# Substitutions in a minibinder against a Flavobacteriales receiver domain

The target is the cyclic-phosphate processing Receiver domain-containing protein from Flavobacteriales.

Target sequence: MELTKRLLFLDDIRYPIEAYHYTKQDIFLRKEWHIVRNYEQFVNRIMEKGLPEMISFDHDLADVHYLKPNADEYTEKTGYDCAKWLIEYCMDNYLDVPKFYCHSMNPVGKKNILSLLENFKQL

Starting binder sequence: MIKVFKGNELTKEDVEELRDLLREAGRNVSNVDKLIELLSDLKKIYYDEDRALMFFITKDNILAVALIEDDELYYQIVEEV

The two are predicted to dock like this:
């Protein structure tokens, strides 16, 4: 059995092979990915199994009901929130952030996530 | 549209319908027979026409997701939390 590295895909709906279709990045054709669908799953996965080799982020983790004024609004977070948590986790544990990519089709969200992670990596 | 097939009870006509759906989503679907064979003991096959994705679920609840593009079938085994 070949040793495979664990790749983490953060997306509320899609699959990594689906992201290959529009990104054309060969990494999304790798055979094994772990998928987390929201902020809570993202945090729990890392707390339970440690940092993956690479994380690919989406920004939009909820549909239009994300903005409804009820308890769901307080529990729904974005890929940007996941990136912020990751940075704090890495700082608190004296770890480097893993390799990262952003497969989001939201250009503003993508830029914000990548800028946040890149700025931290340069510190 | 999502079309569902029961994996362990596939008839010849179910296989032909599946090939036709895949042909409309891709160009060459000969690889689908190999994927079905590799995923022995299939419980369900889902085809999502809008996303051009196929989902193969085994009796042990292993999920394979396949994409058809340019006469090629790409698939991967996925784990969800």

Every structure and every effect on binding described here is a computed prediction, not a measurement.

## Candidate 1

True or false: changing Lys34 to Glu, in the binder's second helix, would cost it some predicted binding.

Result: False; predicted binding stays about the same. The starting design cannot be placed on the target with confidence, whereas in the candidate's model Glu34 forms a salt bridge with the target's Lys31. The charges are complementary, but the pairing brings no clear advantage, and the starting design remains the reference.

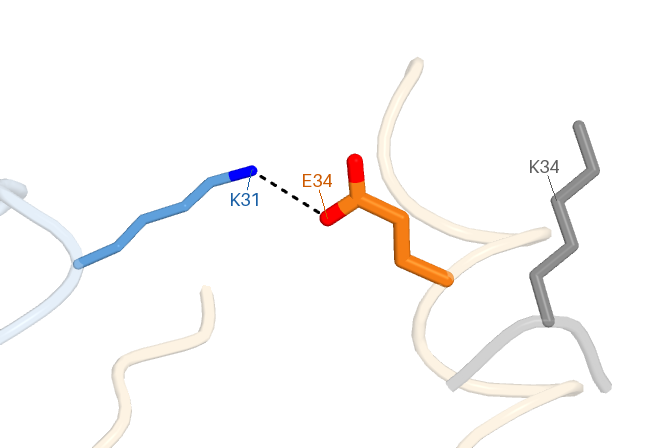
Lys34 to Glu near the target's Lys31, with the old binder laid onto the new pose (old side chain gray, new one orange, target residues blue). These views use one predicted model apiece and draw its polar contacts as dashes; the description keeps to bonds found in a majority of the models.

## Candidate 2

Quick check on Leu67 to Asp in the binder's fourth strand, plus Tyr75 to Trp in its fifth: gain, loss, or wash?

Result: A predicted gain. The binder now takes a defined position, with Asp67 lying against the target's Ile17 and His21 and hydrogen bonding to the histidine. Trp75 rests on the target's Lys31. A carboxylate can accept a hydrogen bond where leucine cannot, which may contribute, though the two substitutions are not tested separately. Both enter the new reference.

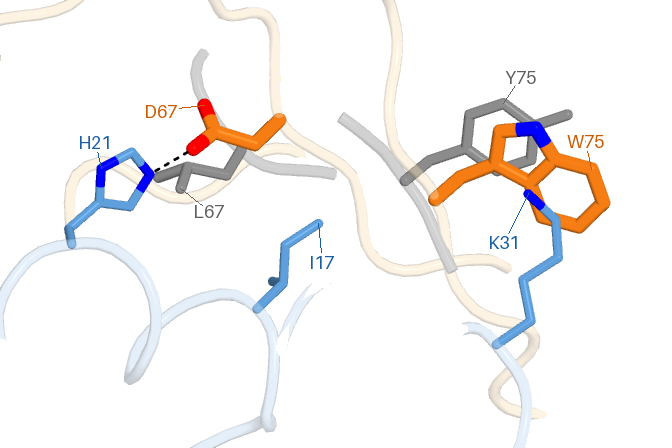
Leu67 to Asp and Tyr75 to Trp, with the target's Ile17, His21 and Lys31.

## Candidate 3

Would you expect Arg51 to Ile, in a binder loop, to help it engage the target?

Result: No, it is predicted to hinder engagement severely. Arg51 forms a salt bridge with the target's Glu18 and a hydrogen bond to the target's backbone at Ile13. Short, uncharged isoleucine can supply neither, which probably explains why no reliable binding mode emerges. Arg51 stays.

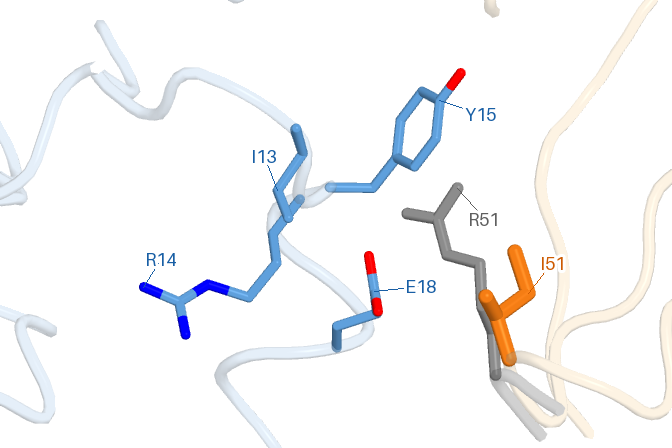
Arg51 to Ile beside the target's Ile13, Arg14, Tyr15 and Glu18.

## Candidate 4

True or false: Leu53 to Lys, in the binder's third strand, would weaken predicted binding.

Result: True, and the predicted loss is large. Leu53 sits against the target's Tyr15 and Glu18. Lysine might seem a natural partner for that glutamate, yet the candidate finds no convincing fit. The position likely needs a nonpolar surface against the tyrosine ring, where burying a charge would be costly. Leu53 is kept.

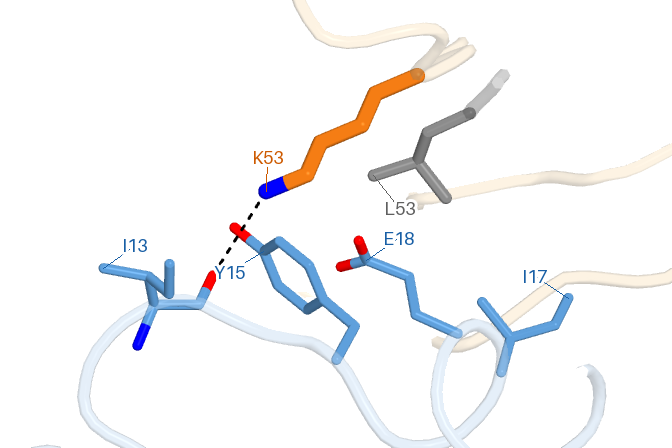
Leu53 to Lys among the target's Ile13, Tyr15, Ile17 and Glu18.

## Candidate 5

Trp75 to Tyr together with Val78 to Leu, both in the binder's fifth strand: gain, loss, or wash?

Result: A computed gain. The restored Tyr75 lies against the target's Lys31, as tryptophan does, and adds a hydrogen bond to it. Leu78 keeps valine's contact with the target's Tyr15, perhaps fitting better with its longer reach. Elsewhere, the binder's Ile77 gains a backbone hydrogen bond to the target's Lys5, while its Val65 loses touch with the target's Ile17. Neither substitution can take sole credit, and both pass into the new reference.

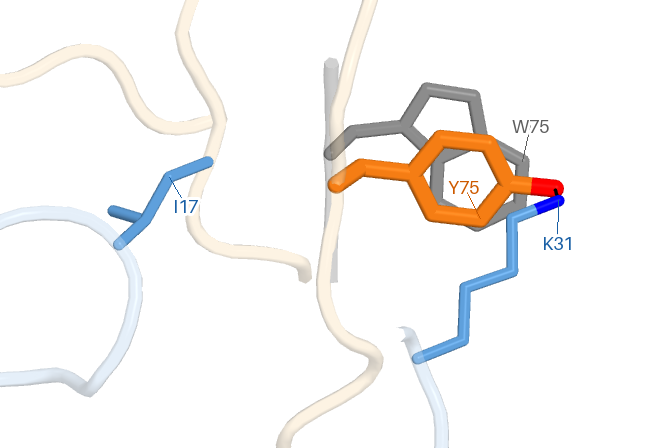
Trp75 to Tyr, with the target's Ile17 and Lys31.

## Candidate 6

Would you expect Tyr75 to Asp to help this binder engage the target?

Result: No, modelled engagement is far worse. Tyr75 offers the target's Lys31 both a ring to lie against and a hydrogen bond. Aspartate could in principle pair with the lysine's charge, but the binder's placement becomes uncertain. Since both tyrosine and tryptophan support a defined complex, a broad aromatic surface seems more useful here than a negative charge. The reference keeps Tyr75.

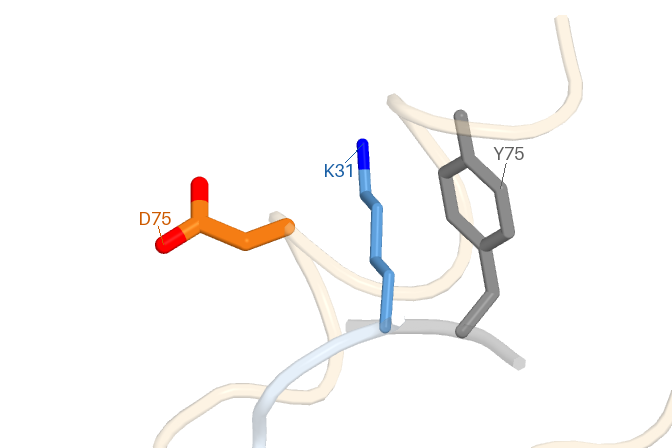
Tyr75 to Asp near the target's Lys31, with the candidate laid onto the reference's pose.

## Candidate 7

True or false: Val65 to Ile, in the binder's fourth strand, would cost it some predicted binding.

Result: True, a great deal of predicted binding is lost. Ile65 retains valine's contact with the target's Tyr15 and also reaches its Ile17. However, the binder's Leu53 comes away from that tyrosine, and its Ile77 loses the backbone hydrogen bond to the target's Lys5. The extra methyl group may crowd a snug spot and shift neighbouring contacts. Val65 remains.

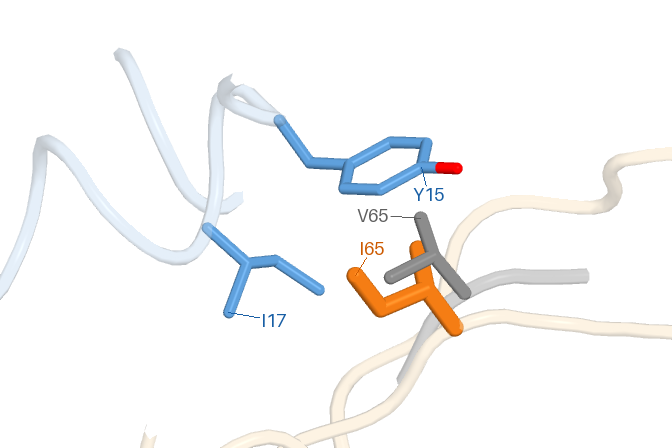
Val65 to Ile next to the target's Tyr15 and Ile17.

## Candidate 8

Quick check on Gln76 to Arg, in the binder's fifth strand: gain, loss, or wash?

Result: A large predicted loss. Gln76 lies against the target's Pro16 and hydrogen bonds to the target's backbone at Phe28 and Arg30. Arginine can also donate hydrogen bonds, but it is longer and charged, and it yields no dependable model of the complex. Reaching those backbone groups probably requires glutamine's length and geometry. The substitution is dropped.

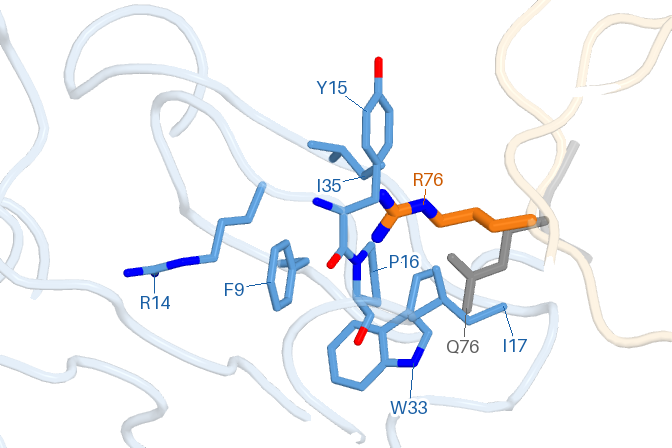
Gln76 to Arg laid onto the reference's pose, with target residues including Tyr15, Pro16, Trp33 and Ile35.

## Candidate 9

Would you expect Gln76 to Met, with neighbouring Ile77 to Asp, to help the binder engage the target?

Result: No, the pair is expected to hinder engagement greatly, and no clear binding mode survives. Methionine is close to glutamine in size but lacks the amide that bonds to the target's backbone. Ile77 meets the target's Lys5 through a backbone hydrogen bond, which aspartate could keep, although aspartate is generally less suited to strands. Either change could be responsible, and neither is kept.

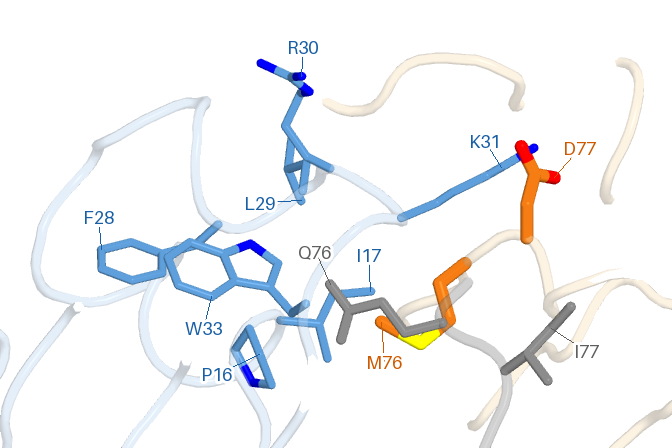
Gln76 to Met and Ile77 to Asp laid onto the reference's pose, with target residues including Pro16, Phe28 and Arg30.

## Candidate 10

True or false: Arg27 to Ala in a binder loop, combined with Leu53 to Gln, would reduce predicted binding.

Result: True, predicted binding falls sharply, and the binder has no settled position. Arg27 leans on the target's His21 and hydrogen bonds to it, a role alanine cannot fill. Gln53 puts a polar group where leucine meets the target's Tyr15 and Glu18. This echoes Leu53 to Lys, but the two effects cannot be separated here. The reference is unchanged.

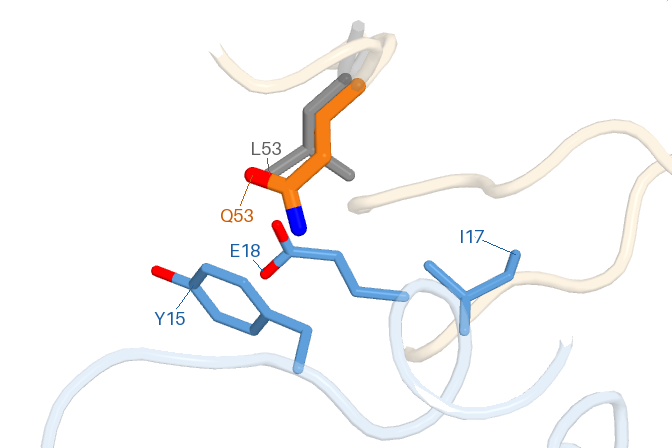
Leu53 to Gln laid onto the reference's pose, with the target's Tyr15, Ile17 and Glu18.

## Candidate 11

Arg27 to Tyr and Val65 to Lys in the binder: gain, loss, or wash?

Result: A heavy computed loss, with no trustworthy arrangement of the complex. The pair replaces both the arginine that engages the target's His21 and the valine against its Tyr15. Given that even isoleucine fares poorly at binder position 65, a long, charged lysine is a plausible cause, though Tyr27 may also contribute. Both substitutions are discarded.

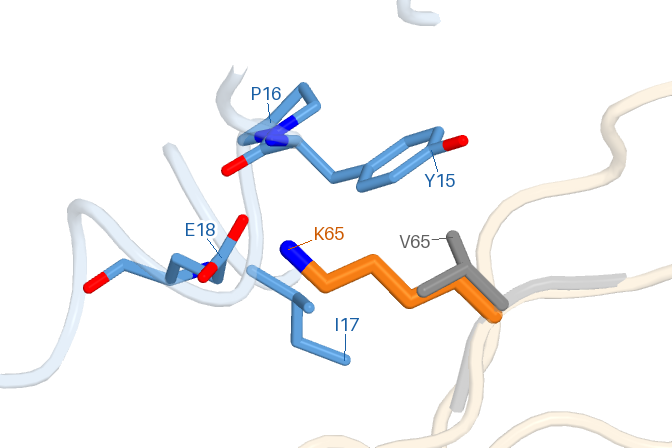
Val65 to Lys laid onto the reference's pose, with the target's Tyr15, Pro16, Ile17 and Glu18.

## Candidate 12

Would you expect Gln76 to Tyr to help the binder engage the target?

Result: No, predicted engagement is much poorer, and the binder cannot be placed reliably. Tyrosine can hydrogen bond, but its hydroxyl sits at the end of a bulky, rigid ring. It probably cannot fit beside the target's Pro16 while meeting the backbone of Phe28 and Arg30 as glutamine does. Gln76 stays.

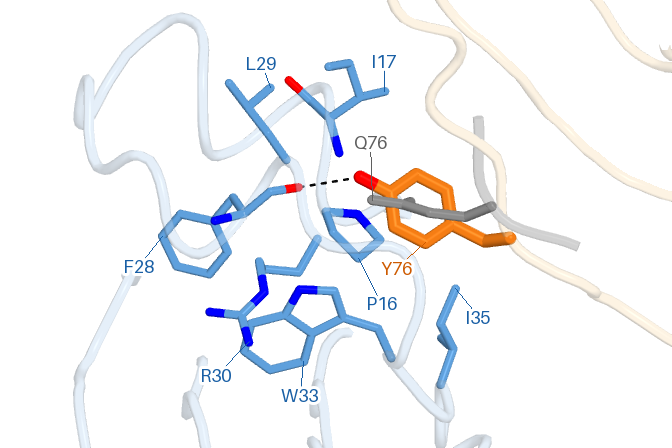
Gln76 to Tyr, with target residues including Pro16, Phe28, Arg30 and Trp33.

## Candidate 13

True or false: Arg27 to Ser together with Leu78 to Lys would cost the binder some predicted binding.

Result: True, by a wide margin, and the prediction settles on no firm binding mode. Serine is probably too short to reproduce arginine's contacts with the target's His21, while lysine brings a charge to where Leu78 meets the target's Tyr15. The share of each is unknown, and neither is carried forward.

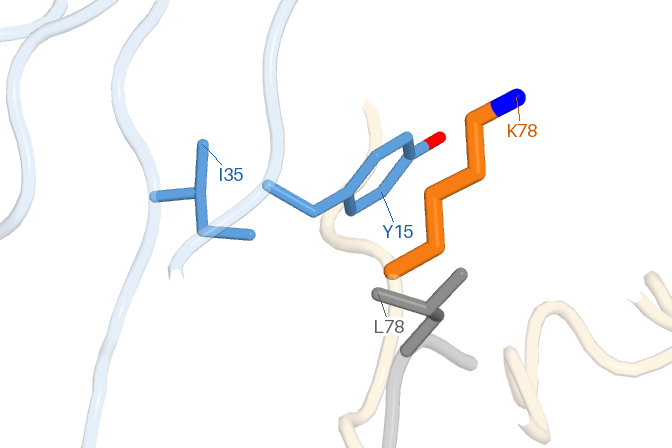
Leu78 to Lys beside the target's Tyr15 and Ile35.

## Candidate 14

Quick check on Glu69 to Ile, in the binder's fourth strand: gain, loss, or wash?

Result: A large predicted gain. Glu69 only grazes the target's His21, whereas Ile69 nestles against the target's Tyr20, His21 and Leu29. Those rings and the leucine form a largely nonpolar patch, which a branched hydrophobic side chain likely covers better than a carboxylate. Isoleucine also suits strands. This candidate becomes the reference.

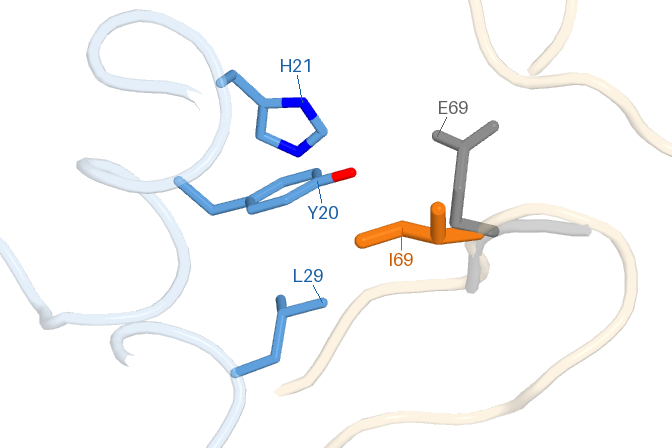
Glu69 to Ile, with the target's Tyr20, His21 and Leu29.

## Candidate 15

Would you expect Arg27 to Tyr plus Gln76 to Leu to help the binder engage the target?

Result: No, the pair is predicted to hinder engagement. Tyr27 preserves both the packing and the hydrogen bond with the target's His21, but the binder's Ile69 loses contact with that histidine. Leu76 still touches the target's Pro16 and adds its Lys31, Trp33 and Ile35, while giving up the hydrogen bonds to the target's backbone. The new packing apparently fails to offset these losses, though neither substitution can be singled out. The reference stands.

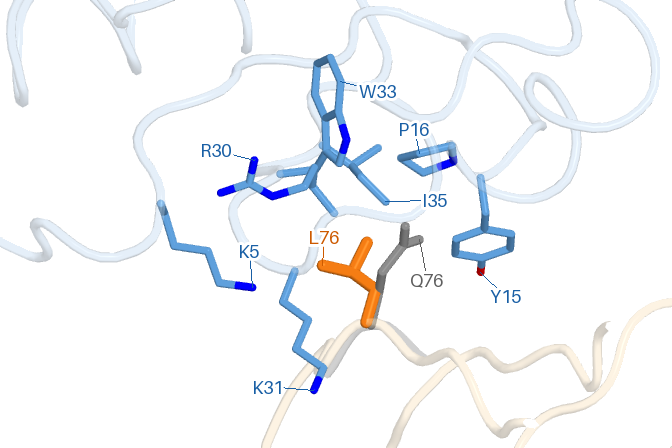
Gln76 to Leu, with target residues including Pro16, Lys31, Trp33 and Ile35.

## Candidate 16

True or false: Asp67 to Leu along with Ile77 to Leu would weaken the binder's predicted binding.

Result: True, predicted binding drops steeply, leaving no well-defined complex. Asp67 contacts the target's Ile17 and hydrogen bonds to its His21, while Ile77 now only brushes the target's Lys5. Losing that hydrogen bond is the likelier cause, especially as the starting design also has Leu67 and is similarly hard to place. An effect of Leu77 cannot be excluded, and neither substitution is kept.

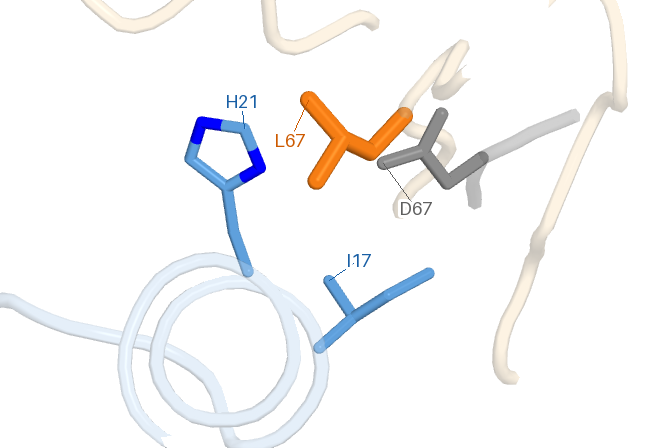
Asp67 to Leu beside the target's Ile17 and His21.

## Candidate 17

Leu78 to Phe in the binder: gain, loss, or wash?

Result: A predicted loss. Leu78 touches the target's Tyr15, and the larger Phe78 extends to its Pro16, Trp33 and Ile35 as well. The binder's Tyr75 gains a backbone hydrogen bond to the target's Lys31, while its Gln76 shifts from the target's Pro16 to Ile17. The ring may be displacing the glutamine, but the contacts do not clearly explain the outcome. Leu78 is retained.

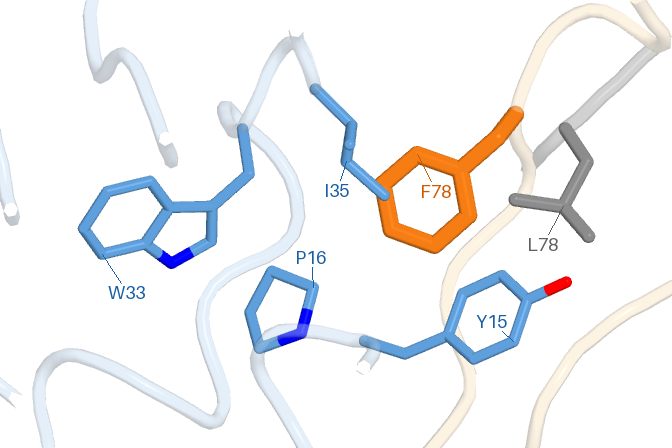
Leu78 to Phe among the target's Tyr15, Pro16, Trp33 and Ile35.

## What this target wants from a binder

The best design overall is candidate 14, predicted to bind far better than the start. It carries Leu67 to Asp, Glu69 to Ile and Val78 to Leu.

Final binder sequence: MIKVFKGNELTKEDVEELRDLLREAGRNVSNVDKLIELLSDLKKIYYDEDRALMFFITKDNILAVADIIDDELYYQILEEV

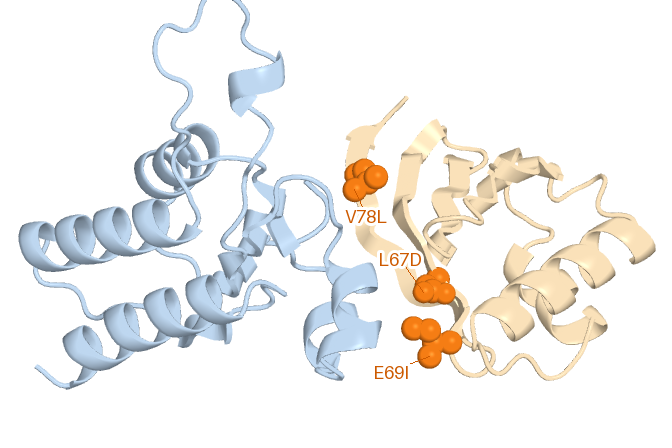
The whole final complex, with the target pale blue, the binder pale orange and the side chains that differ from the start as orange spheres.

The predictions favor a closely fitted nonpolar surface around the target's Tyr15, supplied by the binder's Leu53, Phe55, Val65 and Leu78. They also favor a hydrophobic side chain at binder position 69, where isoleucine covers the target's Tyr20, His21 and Leu29, and an aromatic one at position 75 against the target's Lys31. The binder's Tyr74 also touches the target's Leu29, though it and Phe55 are never varied.

Around this packing, the models prefer specific polar partners on the binder: Arg51 for the target's Glu18 and Ile13 backbone, Gln76 for the target's backbone at Phe28 and Arg30, and Asp67 for the target's His21. The binder's Arg27 engages that histidine too, but it is never changed alone, so its importance is less certain.

The predictions disfavor lysine at the binder positions facing the target's Tyr15, aspartate at position 75, and every tested replacement of Arg51 or Gln76. They also disfavor enlarging Val65 to Ile or Leu78 to Phe: each touches more of the target, yet each is predicted to bind less well.